Substitutions in an antibody Fv against a HIT family hydrolase

Target, a HIT family hydrolase: MDCFGCRLANHMEETNVVFEDEYITCILDIDPLNEGHTLILPKIHYKEPEEIDESTMKAINKASVMISRALKAIYNPDGITIMQNGGIFNDLGHYHMHVFPRYKDDGFGWIEPEKPSIKDLKQVKSRITEGLTKLK

Starting Fv, numbered sequentially along each chain: VH: EVKLDETGGGLVQPGRPMKLSCVASGFDFNIYPMNWVRQSPEKGLEWVAQIDPVILLYETYYSDSVKGRFTISRDDSKSSVYLQMNNLRAEDMGIYYCTSYIANNSYWGQGTLVTVSA VL: DVVMTQTPLSLPVSLGDQASISCRSSQSLVDDKGNHLLHWYLQKPGQSPKLLIYKVSERLSGVPDRFSGSGSGTDFTLKISRVEAEDLGVYFCSQLRDHLRTFGGGTKLEIK

Structure prediction before any mutation:
């Protein structure tokens, strides 16, 4: 299979698996942001969250909660970050969810872009709700 | 190298209990859900129960046909999964396999025969 | 509950023939793109079932390319392009939705 994410999820690459079932494979990230950084990958090639079937998404969500609990118990961190990137920001091209412990001053955080923003939230709300109505 | 070895089957009278065991080796038992599946001539293959690993809090699931009568459990220190079967019925007769889905393969033991007869 | 129905129940063949086995689910296994956890097993006499094909069409390592799986939704097919003696036995399909696994009734592939 051509997708590296598929190979990771389906045992075609050497990985450190912490959980597997028929829906997902959970592996340790080899370039962790903090120790214990875990990736949750569906076994089916999905790119974006809206593509994912309900059973697989349930499995991903349950695993994210339980891994978060495990990381808290093991590392006693200041918090847990759960994140995913989509589109061009998904460097793997296969959906994956990151779960990792966080500490004060650990160097991870938002890099705030310099951009003007639209401040009228009522107009923003209207655009979103009208857009959602058109999807019906 | 993956091995699943079921024991504990035999002849049992209706209404009596029986406990099955399955010892696993050749893989990291602690991270995989474990299942019991039974096979009979009349009903074929039937899933019976599942127990999740510790990261999913050992959550258990049962088919409707056994719910309330059977209990699945595991002991990670012994790499073992168990099926406590209470109030056995004739319809529970069959070969019981422990199974797990490991690295996109479905592994099954050799099975242990449960015979329910008066 | 998802019921899996296999046809035929018995499939007599001559060696070298093509075989085709059908598996039909009572509900769509497609919740969009997803619950394609449809597997095919072979159980040879005196043995436990062995997985041949997972996720509809993916052959396990060591399974000959004369085996192919296809289908979607409610209808799935296992084909064997040239039956060999080692292919004889009972074929089962299975599906998994969440934690609920159900199996087809089996198709016995046997020599005429």
């Amino acid at each position: 299979m051509d997708c590296f994410g598929c190979r990771l999820a389906n045992h075609m690459e050497e990985t450190n698996v912490v959980f597997e079932d028929e829906y997902i494979t959970c592996i340790l990230d080899i370039d962790p942001l903090n120790e214990g950084h875990t990736l949750i990958l569906p076994k089916i090639h999905y790119k974006e969250p809206e593509e994912i079937d309900e059973s697989t998404m349930k499995a991903i969500n349950k695993a994210s909660v339980m891994i978060s609990r495990a990381l808290k118990a093991i590392y006693n961190p200041d918090g847990i970050t759960i994140m995913q990137n989509g589109g061009i920001f998904n460097d793997l091209g296969h959906y994956h969810m990151h779960v990792f412990p966080r500490y004060k001053d650990d160097g991870f955080g938002w890099i705030e872009p310099e951009k003007p923003s639209i401040k009228d939230l009522k107009q923003v709300k209207s655009r979103i709700t009208e857009g959602l109505t058109k999807l019906k | 190298e993956v091995k699943l070895d079921e024991t504990g089957g035999g002849l049992v009278q209706p209404g009596r209990p029986m406990k099955l065991s399955c010892v696993a080796s050749g893989f990291d038992f602690n991270i995989y859900p474990m299942n019991w599946v039974r096979q009979s001539p009349e009903k074929g293959l039937e899933w019976v129960a599942q127990i999740d690993p510790v990261i999913l809090l050992y959550e258990t699931y049962y088919s409707d046909s056994v719910k309330g009568r059977f209990t699945i459990s595991r002991d990670d220190s012994k790499s073992s999964v168990y099926l406590q079967m209470n109030n056995l019925r004739a319809e529970d007769m069959g070969i019981y396999y422990c199974t797990s889905y490991i690295a996109n393969n479905s592994y099954w033991g050799q099975g242990t025969l449960v015979t329910v007869s008066a | 509950d998802v019921v899996m129905t296999q046809t035929p129940l018995s499939l007599p063949v001559s060696l070298g023939d093509q075989a085709s086995i059908s598996c039909r689910s009572s509900q769509s296994l497609v919740d969009d793109k997803g619950n394609h956890l449809l597997h095919w097993y072979l159980q040879k006499p005196g043995q436990s079932p062995k997985l041949l094909i997972y996720k509809v069409s993916e052959r396990l390592s060591g399974v000959p390319d004369r085996f192919s799986g296809s289908g979607s939704g409610t209808d799935f097919t296992l084909k064997i392009s040239r039956v060999e003696a080692e292919d004889l036995g009972v074929y089962f399909c299975s599906q998994l939705r969440d934690h609920l696994r159900t199996f087809g009734g089996g198709t016995k592939l046997e020599i005429k």

All structures and binding changes described here are computed predictions, not laboratory measurements.

1. The starting Fv, our first incumbent, receives VH Pro33Ile + VH Asn104Thr. The proline in CDR-H1 rests on target Phe19, and the asparagine in CDR-H3 hydrogen-bonds to target Asn10 and Lys43. The predicted grip is greatly loosened. No reliable complex emerges, so losing the amide's hydrogen bonds is only a plausible cause.

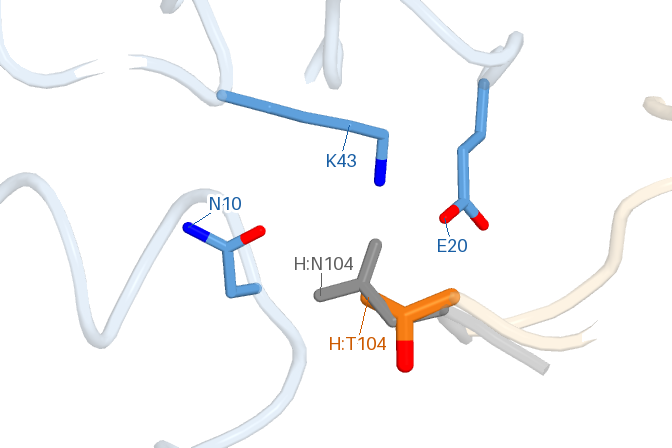
VH Asn104Thr near target Asn10, Glu20 and Lys43, with the old side chain gray, the new one orange and target residues blue. These views use one predicted model apiece and draw its polar contacts as dashes; a bond that most other predictions lack is treated as absent in the text.

2. Next comes VH Glu59Arg + VH Tyr101Phe + VL Leu96Tyr + VL Arg101Asn. VH Glu59 and VL Arg101 form salt bridges with target Lys62 and Glu22, respectively. VH Tyr101 also touches Glu22, and VL Leu96 touches Glu22 and Tyr23. Predicted affinity stands far below the incumbent's, and the Fv cannot be placed with confidence. Removing these salt bridges and setting a positive charge beside Lys62 are the likeliest causes.

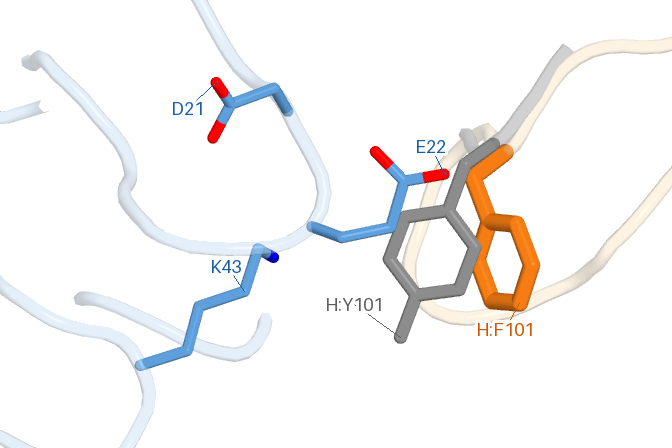
VH Tyr101Phe, laid onto the earlier design's pose, with target Asp21, Glu22 and Lys43.

3. VH Leu56Phe changes a CDR-H2 residue lying against target Phe19, Lys62 and Met66. With it applied, modelled binding is enhanced, and the variant becomes the incumbent. The ring keeps those neighbours and reaches Ala63, probably filling this largely hydrophobic patch more completely.

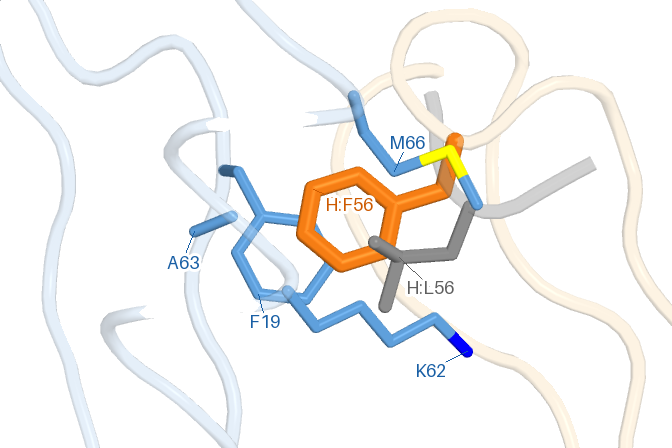
VH Leu56Phe with target Phe19, Lys62, Ala63 and Met66.

4. VH Asn104Arg replaces the amide bonded to target Asn10 and Lys43. Should it be made, recognition is expected to deteriorate. Arginine lies against Asn10 and Met12 without those hydrogen bonds, suggesting that added reach cannot replace a short, well-placed polar group.

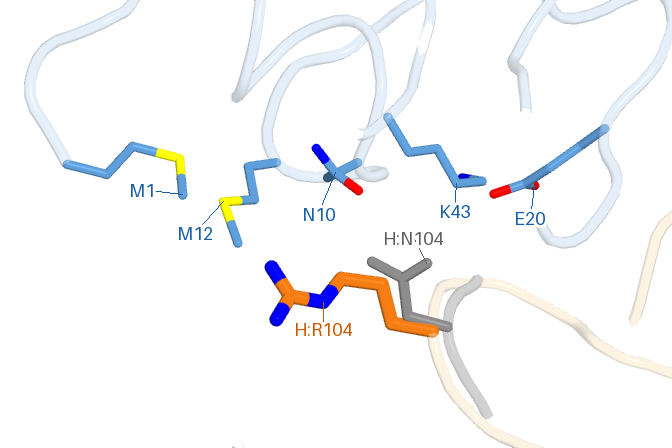
VH Asn104Arg with target Met1, Asn10, Met12, Glu20 and Lys43.

5. VH Leu57Arg + VH Asn104Tyr changes that same asparagine and a CDR-H2 leucine touching target Met66. Per the model, binding moves downward from the incumbent. The arginine sits near target Arg69, where repulsion is likely. The tyrosine bonds to Asn10 and touches Met12 but misses Lys43, while VH Tyr101 loses contact with target Asp21. Either substitution could be responsible.

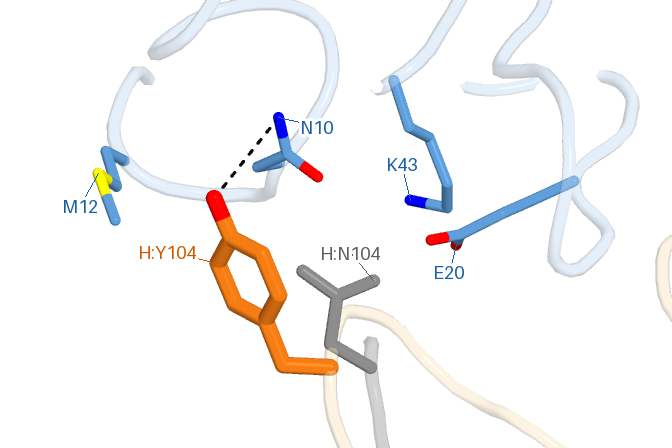
VH Asn104Tyr with target Asn10, Met12, Glu20 and Lys43.

6. VH Tyr32Arg replaces a CDR-H1 ring that leans on target Glu20 and hydrogen-bonds to it. The variant is predicted to be roughly affinity-preserving, and the incumbent stays. Arginine forms a salt bridge with Glu20, VH Ile31 gains a backbone hydrogen bond to it, and VH Pro33 meets target Asp21. Apparently one good partner for the carboxylate has been traded for another.

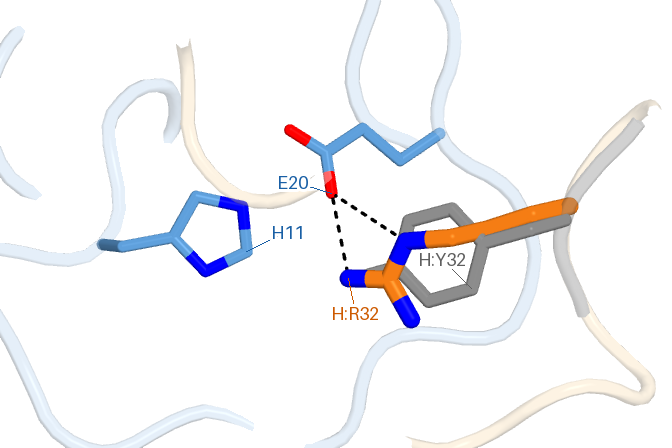
VH Tyr32Arg with target His11 and Glu20.

7. The substitutions are VH Phe56Val + VL Leu37Asp. The phenylalanine covers target Phe19, Lys62, Ala63 and Met66, and the CDR-L1 leucine touches target Glu22 and Tyr23. The computed grip is much weaker, with no trustworthy binding geometry. Valine probably underfills the patch, and aspartate would bring a like charge to Glu22, but the effects cannot be separated.

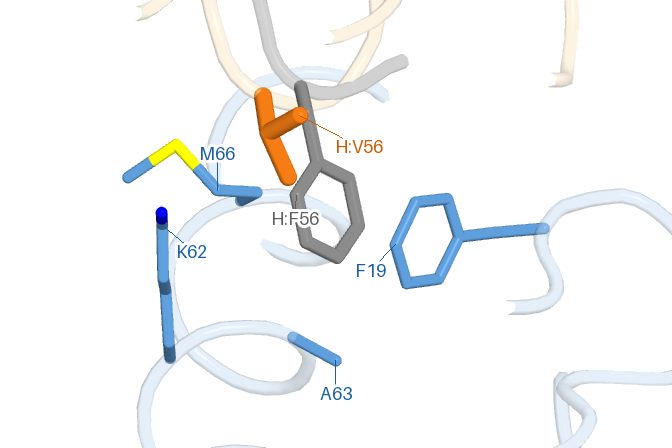
VH Phe56Val with target Phe19, Lys62, Ala63 and Met66.

8. VH Pro53Met + VH Glu59Tyr alters CDR-H2 where proline meets target Phe19 and glutamate pairs with target Lys62. Predicted affinity falls well below the incumbent's, and the model settles on no convincing complex. As in step 2, the Lys62 salt bridge is sacrificed, though removing proline may also reshape the loop.

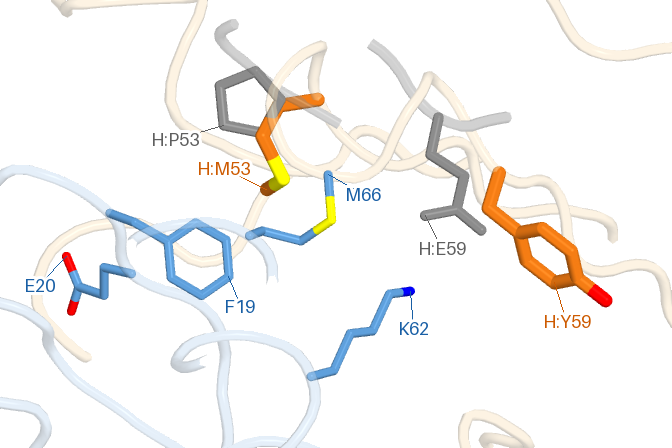
VH Pro53Met + VH Glu59Tyr with target Phe19, Glu20, Lys62 and Met66.

9. This step makes VH Ile55Leu + VL Asp98Glu. The isoleucine contacts target Val18, Phe19, Ile67 and Ala70, and the CDR-L3 aspartate pairs with target Lys58. With both applied, predicted binding is enhanced, and the pair is carried forward. Leucine sits on Phe19, Met66 and Ile67, while glutamate keeps the salt bridge and bonds through its backbone to target Tyr23. Both preserve their chemistry, so a better fit in either place may explain the gain.

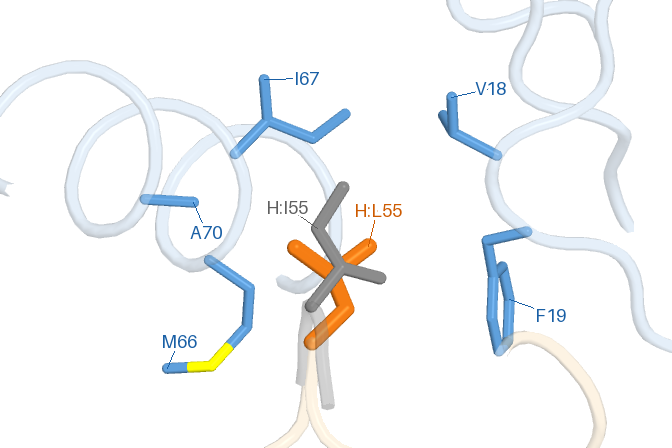
VH Ile55Leu with target Val18, Phe19, Met66, Ile67 and Ala70.

10. Now we have VH Ile31Leu + VH Pro33Leu + VH Tyr101Ser + VL Asn35Lys. In order, the old residues touch target Val17 and Val18; Phe19; Asp21 and Glu22; and Ile44 and Tyr46, the last through a hydrogen bond. Recognition is expected to deteriorate sharply. VH Leu31 keeps only Val18, and VH Leu33 merely grazes Asp21. The serine bonds to Glu22 but gives up Asp21, the lysine retains its neighbours without the hydrogen bond, and VL Lys33 leaves target Ile52. These losses probably add up.

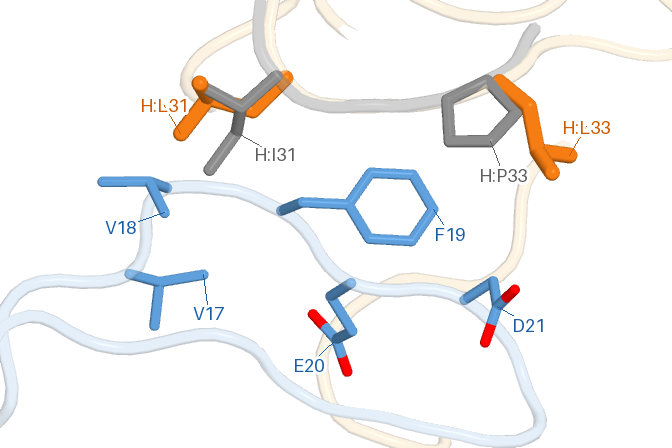
VH Ile31Leu + VH Pro33Leu with target Val17, Val18, Phe19, Glu20 and Asp21.

11. VH Leu57Thr + VH Ile102Lys changes a leucine against target Met66 and Arg69 and a CDR-H3 isoleucine that just brushes target Glu20. Modelled binding moves neither up nor down appreciably, so the incumbent remains. Threonine makes no lasting contact, and lysine stays marginal to Glu20. Both positions seem to contribute little, unless their effects cancel.

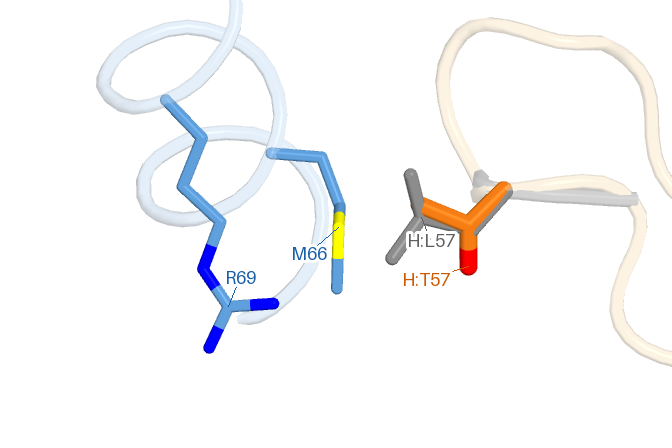
VH Leu57Thr with target Met66 and Arg69.

12. The next variant is VH Ala103Lys + VL Asp31Trp + VL Asp32Asn + VL Arg101Met. The alanine touches target His11 and bonds through its backbone to Glu20. VL Asp31 lies against the like-charged target Asp53, VL Asp32 has no stable partner, and the arginine pairs with target Glu22. The model classes the variant as affinity-lowering. Lysine keeps the alanine's contacts, tryptophan rests on Asp53, and asparagine bonds to the backbone of target Glu50. Methionine, however, scarcely reaches Glu22, and VL Lys33 loses target Ile52. The missing salt bridge is the leading suspect.

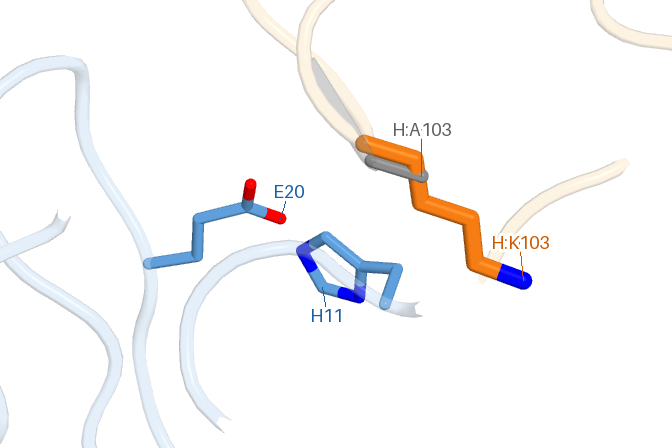
VH Ala103Lys with target His11 and Glu20.

13. We come to VH Pro33Asn + VH Tyr101Phe + VH Ile102Val + VL Val30Leu. The proline touches target Phe19, the tyrosine touches Asp21 and Glu22, the isoleucine skims Glu20, and the valine has no steady partner. The predicted grip tightens, making this the incumbent. Asparagine leaves Phe19 and only grazes Asp21, while the others behave like their predecessors, so the contacts do not explain the gain. Still, VH Pro33 is evidently replaceable, and VH Tyr101Phe looks an unlikely culprit in step 2.

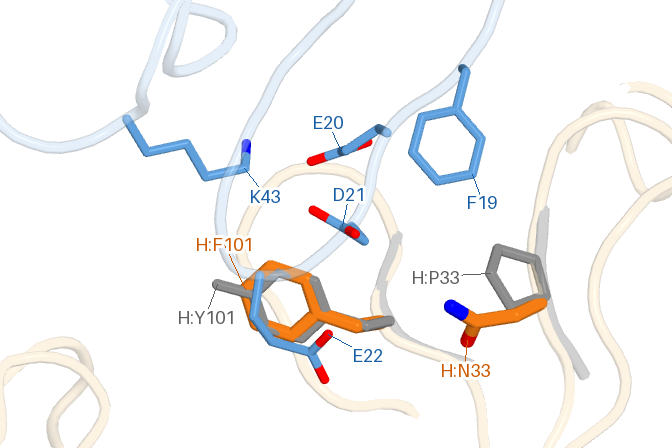
VH Tyr101Phe + VH Pro33Asn with target Phe19, Glu20, Asp21, Glu22 and Lys43.

14. VH Leu57Phe + VL Asp32Gln replaces the leucine on target Met66 and Arg69 and an aspartate lightly touching target Ile52 and Asp53. Predicted affinity stands below the incumbent's. The ring adds Ala70, and glutamine finds no regular partner. VH Asp52 gains a salt bridge to target Lys62, but VH Leu55 trades target Phe19 and Met66 for Val18. The larger ring may push CDR-H2 off its hydrophobic seat.

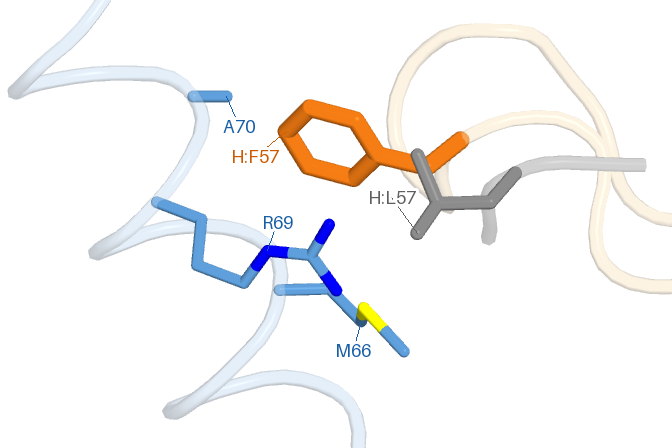
VH Leu57Phe with target Met66, Arg69 and Ala70.

The best design overall is that of step 13, confidently modelled and predicted to bind far better than the start. It carries VH Pro33Asn + Ile55Leu + Leu56Phe + Tyr101Phe + Ile102Val and VL Val30Leu + Asp98Glu.

Final Fv: VH: EVKLDETGGGLVQPGRPMKLSCVASGFDFNIYNMNWVRQSPEKGLEWVAQIDPVLFLYETYYSDSVKGRFTISRDDSKSSVYLQMNNLRAEDMGIYYCTSFVANNSYWGQGTLVTVSA VL: DVVMTQTPLSLPVSLGDQASISCRSSQSLLDDKGNHLLHWYLQKPGQSPKLLIYKVSERLSGVPDRFSGSGSGTDFTLKISRVEAEDLGVYFCSQLREHLRTFGGGTKLEIK

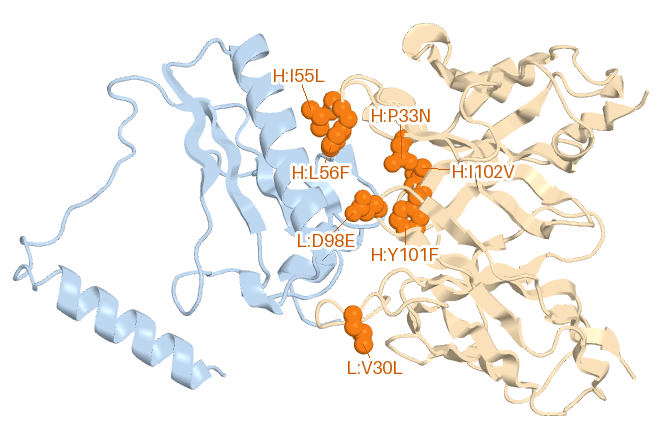
The final complex, with the target pale blue, the Fv pale orange and side chains that differ from the start as orange spheres.

The predictions favor hydrophobic cover for the target surface around Phe19, Met66 and Ile67, supplied by VH Ile31, Pro53, Leu55 and Phe56. The aromatic ring at VH 56 is the only gain traced to a single substitution. Nearby, they favor complementary charges: VH Glu59 for target Lys62, VL Glu98 for Lys58, and VL Arg101 for Glu22. Target Glu22 also accommodates the ring of VH Phe101 and, with Tyr23, the nonpolar VL Leu37 and Leu96. Target Asn10 and Lys43 are best served by the small amide of VH Asn104, while Glu20 accepts tyrosine or arginine at VH 32.

The model argues against arginine at VH 104 and, less directly because the changes came in groups, against breaking the salt bridges to Lys62 and Glu22, introducing like charges beside them, shrinking VH 56 or VH 101, and putting bulky or positive side chains at VH 57.